Scientist: The target is the halobacterial output domain-containing protein from Halobacteriales.

Target sequence: MSISTDLIYRLAEKTSKDPSDLPPLADVVDPTVLERVVESADDSVDLDFRYLDHEVTVSGDGTVRVNERHE

Starting antibody Fv: VH: QVQLKQSGAELVRPGASVKLSCKASGYNFTESEINWLKKRPGQGLEWIARIIPKYDSTYYNENFKDKATLTAEKSSSNVYMQLSSLTSEDSAVYFCARNGFDPGYYQFIDMDVWGTGTTVTVSS VL: DIVMTQSQKFMSTSGGDRVSITCKTSQNIGSSVAWFQQKPGQSPKLLIYSASTRYTGVSDRFTGSGSGTEFIFTISYAQSEDLADYFCHQYYSTPKTFGAGTKLELK

The predicted pose of the binder on its target:
Amino acid sequence: MSISTDLIYRLAEKTSKDPSDLPPLADVVDPTVLERVVESADDSVDLDFRYLDHEVTVSGDGTVRVNERHE
Amino acid sequence: QVQLKQSGAELVRPGASVKLSCKASGYNFTESEINWLKKRPGQGLEWIARIIPKYDSTYYNENFKDKATLTAEKSSSNVYMQLSSLTSEDSAVYFCARNGFDPGYYQFIDMDVWGTGTTVTVSS
Amino acid sequence: DIVMTQSQKFMSTSGGDRVSITCKTSQNIGSSVAWFQQKPGQSPKLLIYSASTRYTGVSDRFTGSGSGTEFIFTISYAQSEDLADYFCHQYYSTPKTFGAGTKLELK
């Protein structure tokens, strides 16, 4: 199961947007760093980044959390 | 290369059902979406629905929710659209089109590759 | 539903000229517009998405511009291979909708 598409679909759901209307995720996070975090399979490793109005956390176990971003 | 191959032309009677297929190849089937579209002569394209094979999730244009049913078969990389209770208004060319995922930018691109189209003719 | 209006059903070219096609939308859709080319007997091909981004492999003779409610598709140096139907598409909201198309013809 690809972590990259899971993240896009979760962001689309949270923002009520079509996935094709979301800006490229690569503008805010390096895709290779994201993949290496997930490949670690280590749930103590987290990658946090901001995307539009949301705080996104990806854990090494593949868990994706999306929370509304604070100013 | 990325291809969507659609099933052949259909000639059907009013009141019948038909099941159209769209076979994907050349990419990871579960990392994209498939749309279905209707084209009648002299009219613009109409979006019918989309399916997300990864989650087996479907989203319908309200005008088609009682007409079309989308399914996917991951093992064969096929998407199907069943059209029910056919009338002459259903005579059209039907396209499948994918929303491809660009891993270089982590972005979906809407309807970036289209199938060859399937002509459905409902005899009146 | 978001209405996509292409006011010109036909456009003519004598070759080598600039051709521009306008698509107006019934509401602000940001930059969520794509442009397609369809030649007779062929499937549509994506040329431009996000209003101005060229799809991979698309000639730089094709450009897009605009935002909000008005979008322009331009062929900078029209060639005989560009004779086709061109239509806009919005993916801002469901149901996804399309312009009726503009057919580029030889004068």
């Amino acid at each position: 199961m690809s972590i990259s598409t899971d993240l896009i679909y979760r962001l689309a759901e949270k923002t009520s947007k079509d996935p094709s209307d979301l800006p490229p995720l690569a503008d805010v996070v390096d895709p290779t760093v994201l993949e290496r975090v997930v490949e670690s399979a280590d749930d103590s490793v987290d990658l946090d980044f901001r995307y539009l109005d949301h705080e996104v956390t990806v854990s090494g176990d593949g868990t994706v959390r999306v929370n509304e971003r604070h100013e | 290369q990325v291809q969507l191959k659609q099933s052949g032309a259909e000639l059907v009677r009013p009141g019948a059902s038909v099941k159209l297929s769209c076979k994907a190849s050349g990419y990871n089937f579960t990392e994209s979406e498939i749309n279905w579209l209707k084209k009648r002569p002299g009219q613009g394209l109409e979006w019918i629905a989309r399916i997300i094979p990864k989650y087996d999730s479907t989203y319908y244009n309200e005008n088609f929710k009682d007409k079309a049913t989308l399914t996917a078969e991951k093992s064969s990389s096929n998407v199907y659209m069943q059209l029910s209770s056919l009338t002459s208004e259903d005579s059209a060319v039907y396209f499948c089109a994918r929303n491809g995922f660009d891993p270089g930018y982590y972005q979906f691109i809407d309807m970036d590759v289209w199938g060859t189209g399937t002509t459905v003719t409902v005899s009146s | 539903d978001i209405v996509m209006t292409q006011s010109q059903k036909f456009m003519s070219t004598s070759g080598g000229d600039r051709v521009s096609i306008t698509c107006k939308t019934s509401q602000n859709i940001g930059s969520s517009v794509a442009w397609f080319q369809q030649k007779p007997g062929q499937s549509p091909k994506l040329l431009i998405y996000s209003a101005s981004t060229r799809y991979t492999g698309v000639s730089d003779r094709f450009t897009g511009s605009g935002s909000g409610t008005e979008f322009i598709f331009t062929i900078s140096y029209a060639q005989s291979e560009d004779l086709a139907d061109y239509f806009c598409h919005q993916y801002y909201s469901t149901p996804k909708t399309f312009g009726a198309g503009t057919k580029l013809e030889l004068k």

Colleague: All the structures and binding effects here come from computation, not measurement.

Scientist: Numbering sequentially along each chain, what do VH K54N and VL S32Y do in the first trial?

Colleague: They are expected to hurt. VH Lys54 forms a salt bridge with target Asp6, and VL Ser32 hydrogen-bonds to target Asp21. Asparagine removes the charge and tyrosine adds bulk, but the variant has no reliable modelled placement, so either could be responsible.

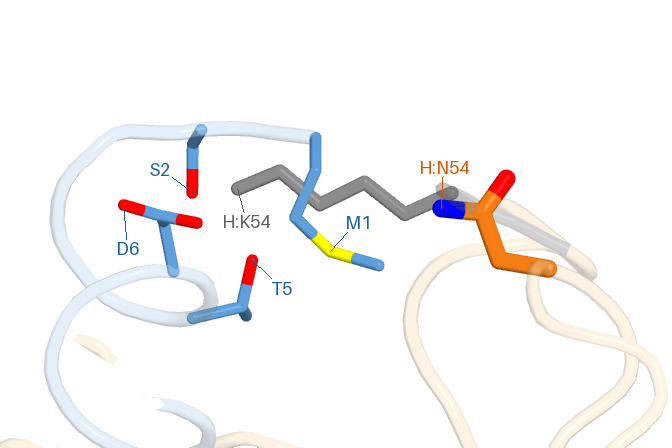
VH K54N near target Thr5 and Asp6, with the old side chain gray, the new one orange and target residues blue. Throughout, dashed lines are the polar contacts of just the one model drawn; the description keeps to bonds found in a majority of the models.

Scientist: What about VH R50Q with I52E, both in CDR-H2?

Colleague: That pair ranks far lower than the parent sequence. VH Arg50 makes a salt bridge to target Asp18, while VH Ile52 rests against target Tyr9. The new contacts are uncertain, but removing a positive charge and adding a negative one plausibly suits this acidic patch poorly.

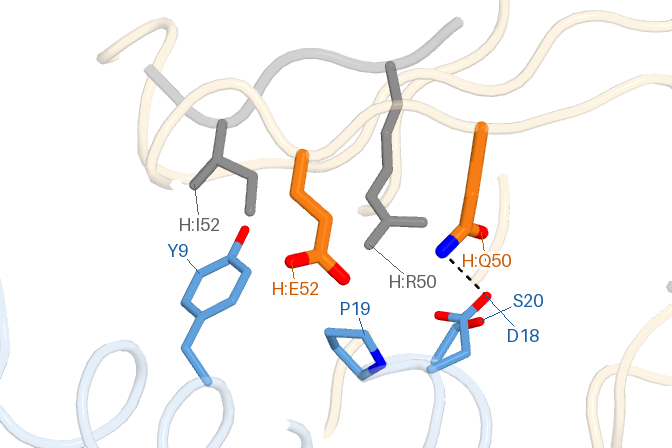
VH R50Q and I52E with target Tyr9, Asp18, Pro19 and Ser20.

Scientist: And VH Q107I together with VL S32Y?

Colleague: The variant is much less likely to bind, by the model. VH Gln107 in CDR-H3 lies against target Pro24, and VL Ser32 again gives up the small side chain that bonds to target Asp21. No dependable arrangement emerges, and the two effects cannot be separated.

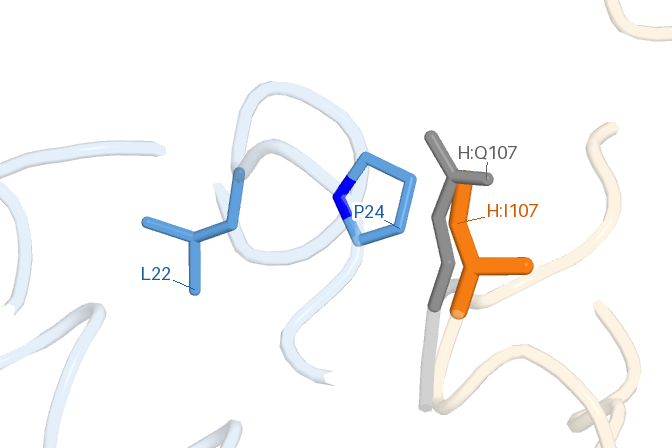
VH Q107I beside target Leu22 and Pro24.

Scientist: How does VH Y106W fare alone?

Colleague: It is predicted to be harmless, without a gain, so the parent sequence stays. Like tyrosine, tryptophan contacts target Ser4, Leu25, Pro31 and Leu34, but the hydrogen bonds to target Glu35 and the Leu25 backbone disappear. Packing may matter more here than the hydroxyl does.

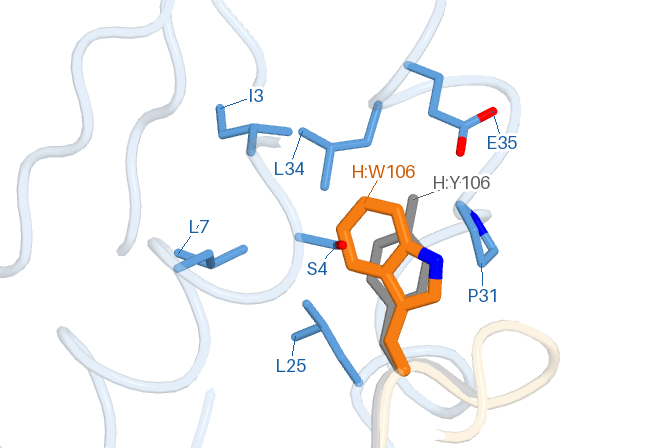
VH Y106W among target Ser4, Leu25, Pro31, Leu34 and Glu35.

Scientist: What happens with VH E33V and P103M?

Colleague: Together they are predicted to destabilize the complex. VH Glu33 touches and hydrogen-bonds to target Tyr9, though it sits near the like charge of target Asp18. VH Pro103 only grazes target Pro31. Valine removes both the charge and the side-chain bonding, but without a trustworthy structure the cause stays open.

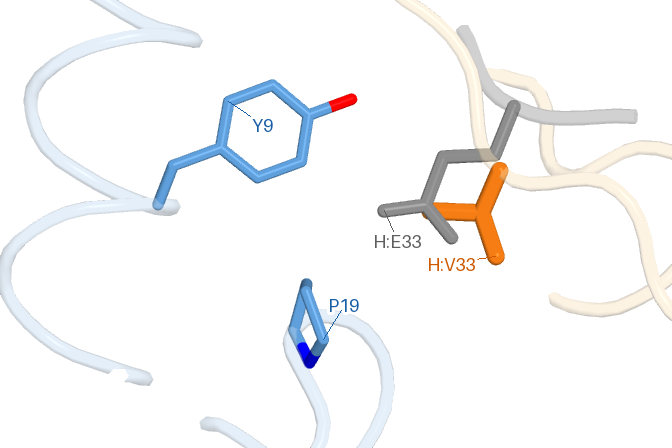
VH E33V near target Tyr9 and Pro19.

Scientist: How about VH R50Y with F108V?

Colleague: This combination ranks lower. Tyrosine cannot keep the salt bridge to target Asp18. Valine is also much smaller than VH Phe108, whose ring spans target Thr5, Ile8, Tyr9, Pro19 and Ser20. Either loss could matter, though the variant's position on the target is unresolved.

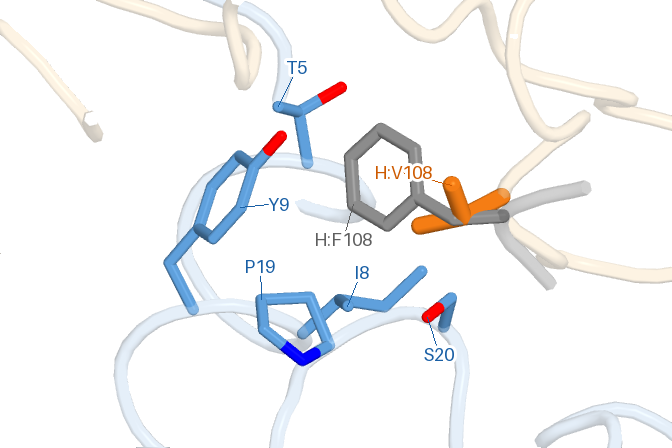
VH F108V with target Thr5, Ile8, Tyr9, Pro19 and Ser20.

Scientist: What does VH Q107F do?

Colleague: It ranks about level with the parent sequence and is not kept. Phenylalanine leans on target Pro24 just as glutamine does, which suggests that this contact accepts an aromatic ring without rewarding it.

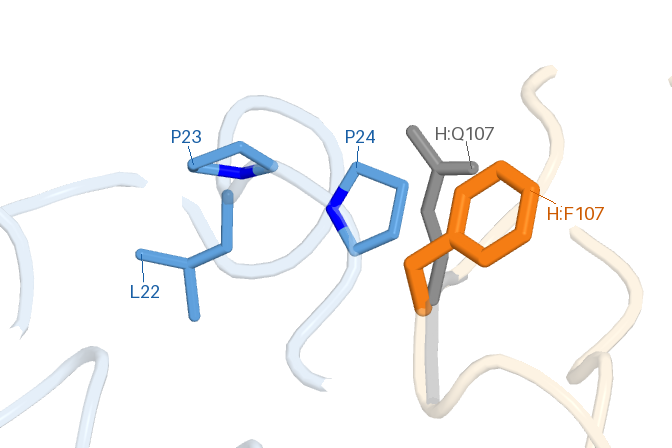
VH Q107F beside target Leu22, Pro23 and Pro24.

Scientist: And VL S32K, in CDR-L1?

Colleague: That mutation is predicted to be harmful. Serine hydrogen-bonds to target Asp21, and although lysine looks like a natural partner for aspartate, it yields no convincing complex. Both trials with tyrosine here also rank lower, so a small side chain may fit best.

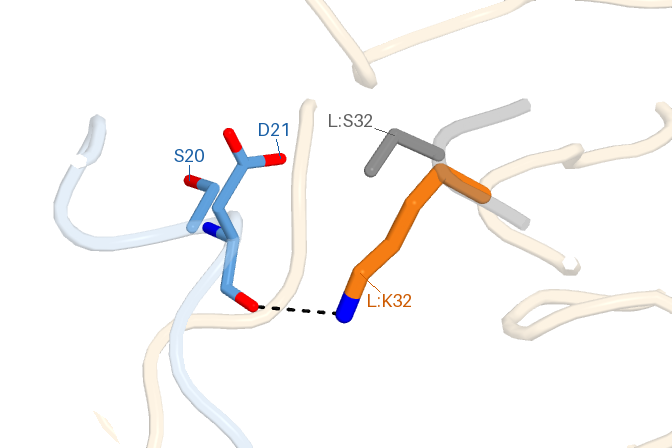
VL S32K near target Ser20 and Asp21.

Scientist: What comes of VH E33I with Y106I?

Colleague: These are expected to help, and the variant becomes the parent sequence. VH Ile33 trades glutamate's contacts with target Tyr9 for packing against target Pro19 and Ser20, and removes the negative charge near target Asp18. VH Ile106 keeps target Leu25 and Pro31, including the backbone bond to Leu25, and reaches target Ile3 and Ile8 in place of Ser4, Leu34 and Glu35.

Elsewhere, VH Phe101 meets target Ile8, while VL Tyr92 and Thr94 gain backbone hydrogen bonds to target Lys17 and Asp21, respectively. Less repulsion and a closer nonpolar fit may both contribute, but neither mutation is isolated.

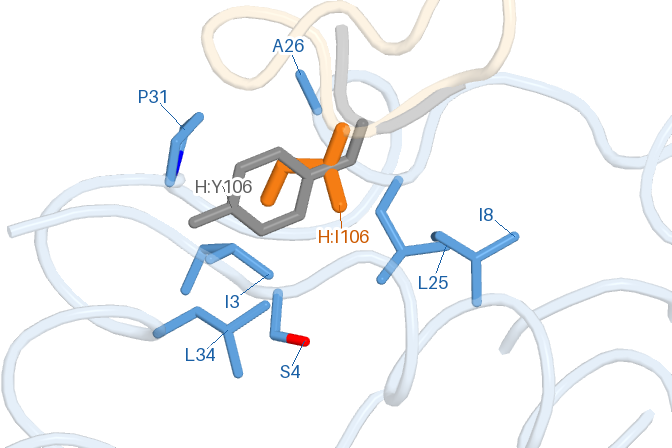
VH Y106I among target Ile3, Ile8, Leu25 and Pro31.

Scientist: On that parent sequence, what about VH Y105L?

Colleague: It ranks higher and is carried forward. Tyrosine rests on target Ala26, whereas leucine rests on target Pro24, and both keep backbone-to-backbone hydrogen bonds with target Leu25 and Ala26. Nearby, VH Gln107 gains a bond to the target Leu22 backbone and contact with target Pro23, and VH Phe108 gains target Ser20.

The smaller side chain may let CDR-H3 settle along this target loop. That apparently outweighs VH Ile33 losing target Ser20 and VH Tyr55 losing its hydrogen bond to target Asp6.

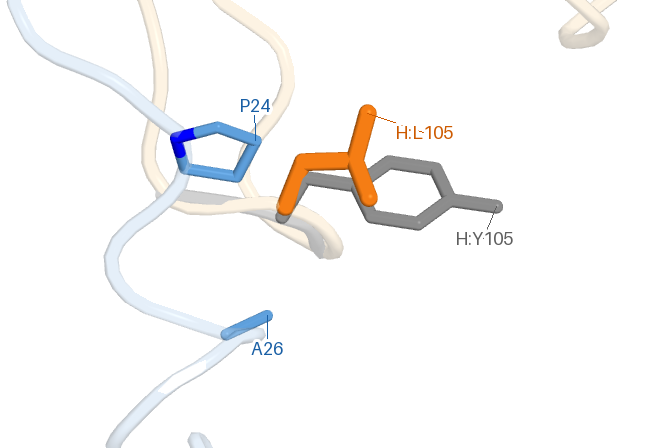
VH Y105L with target Pro24 and Ala26.

Scientist: How do VH E31T and K54Y fare?

Colleague: They are predicted to stabilize the complex, and both join the parent sequence. VH Glu31 only brushes target Thr5 and Tyr9, while threonine contacts target Met1 and makes a backbone hydrogen bond to target Tyr9. VH Tyr54 gives up lysine's salt bridge to target Asp6 and lies against Met1, as VH Tyr55 now does too. VH Phe108 loses target Thr5.

Aromatic rings pack well around methionine, so this cluster may repay the lost salt bridge. The credit belongs to the pair.

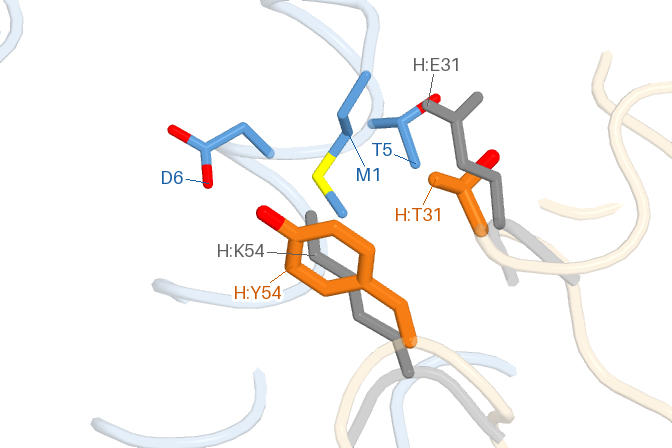
VH E31T and K54Y near target Met1, Thr5 and Asp6.

Scientist: What about VH R50N with F101S?

Colleague: They are expected to hurt badly. Asparagine lacks the charge and reach that pair VH Arg50 with target Asp18, and serine lacks the ring that VH Phe101 sets against target Ser4. Those are plausible causes, but the model cannot place this variant with confidence.

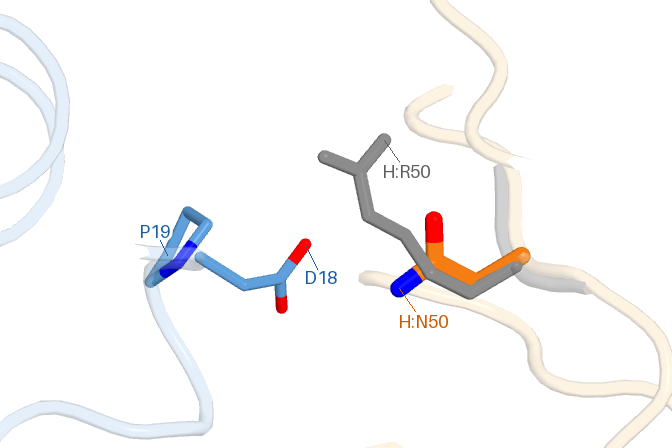
VH R50N, laid onto the earlier design's pose, near target Asp18 and Pro19.

Scientist: And VH I52Y with L105I?

Colleague: By the model, this variant is far less likely to bind. VH Tyr52 still contacts target Tyr9. VH Ile105 keeps the backbone bonds but shifts its packing from target Pro24 to Ala26. VH Thr31 and Tyr55 both lose target Met1, and Thr31 loses its bond to target Tyr9, although VH Ile33 gains target Pro19 and VH Phe101 gains target Thr5.

The larger ring may disturb the cluster around target Met1, or isoleucine's branching may fit the loop poorly. This trial cannot distinguish them.

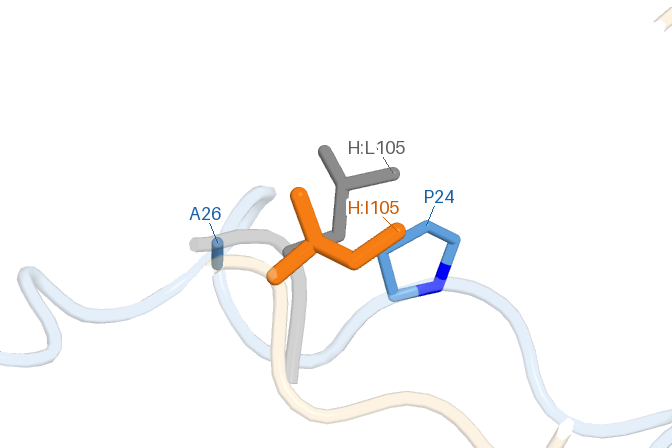
VH L105I with target Pro24 and Ala26.

Scientist: What do VH F101I and VL Y91W do?

Colleague: The pair is predicted to be harmful. VH Ile101 touches target Thr5 and Ile8 as well as the Ser4 that phenylalanine reaches. VL Trp91, like tyrosine, only skims target Ser20 and Asp21, now along with Leu22. VH Tyr55 loses target Met1, which may matter, but the local contacts do not explain the decline.

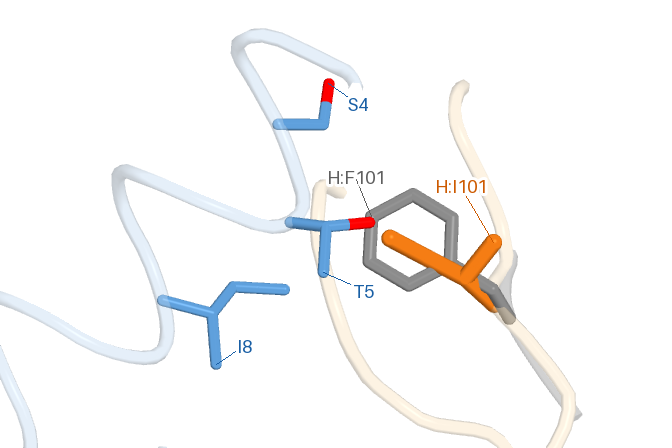
VH F101I beside target Ser4, Thr5 and Ile8.

Scientist: How about VH G104M?

Colleague: It is expected to make little difference, and the parent sequence stays. Glycine and methionine alike make only glancing contact with target Ala26 and Pro31, so the added side chain seems to find nothing to grip.

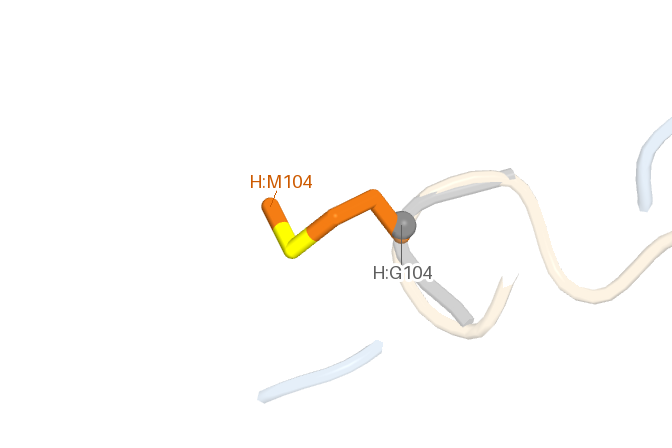
VH G104M, with no target residue close enough to be drawn.

Scientist: Which design is best overall?

Colleague: The one carrying VH E31T, E33I, K54Y, Y105L and Y106I, with VL unchanged. It ranks far higher than the start, and its interface is predicted with confidence.

Final sequence: VH: QVQLKQSGAELVRPGASVKLSCKASGYNFTTSIINWLKKRPGQGLEWIARIIPYYDSTYYNENFKDKATLTAEKSSSNVYMQLSSLTSEDSAVYFCARNGFDPGLIQFIDMDVWGTGTTVTVSS VL: DIVMTQSQKFMSTSGGDRVSITCKTSQNIGSSVAWFQQKPGQSPKLLIYSASTRYTGVSDRFTGSGSGTEFIFTISYAQSEDLADYFCHQYYSTPKTFGAGTKLELK

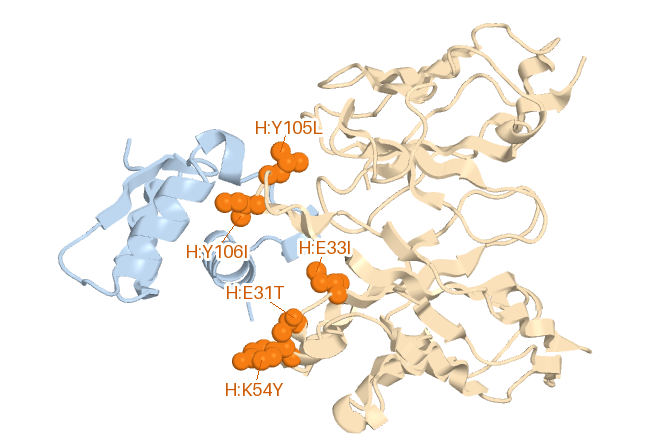
The whole final complex, with the target pale blue, the binder pale orange and side chains that differ from the start as orange spheres.

Scientist: So what does this target want from a binder?

Colleague: The predictions favor a CDR-H3 whose backbone pairs with target Leu25 and Ala26, with aliphatic VH Leu105 on target Pro24 and VH Ile106 against target Ile8, Leu25 and Pro31. Beside them, VH Gln107 bonds to the target Leu22 backbone, and the ring of VH Phe108 spans target Ile8, Tyr9, Pro19 and Ser20. They also favor small VH Thr31 with aromatic Tyr54 and Tyr55 around target Met1, VH Ile52 on target Tyr9, a positive VH Arg50 for target Asp18, and a nonpolar residue at VH 33. VL Tyr92, Thr94 and Lys96 add hydrogen bonds to target Lys17, Asp21 and Ser20.

The predictions disfavor large side chains at VL 32. They also argue against replacing VH Arg50, Ile52, Phe101 or Phe108, though that evidence comes only from paired mutations. Extra bulk alone at VH 104, 106 or 107 brings no predicted gain.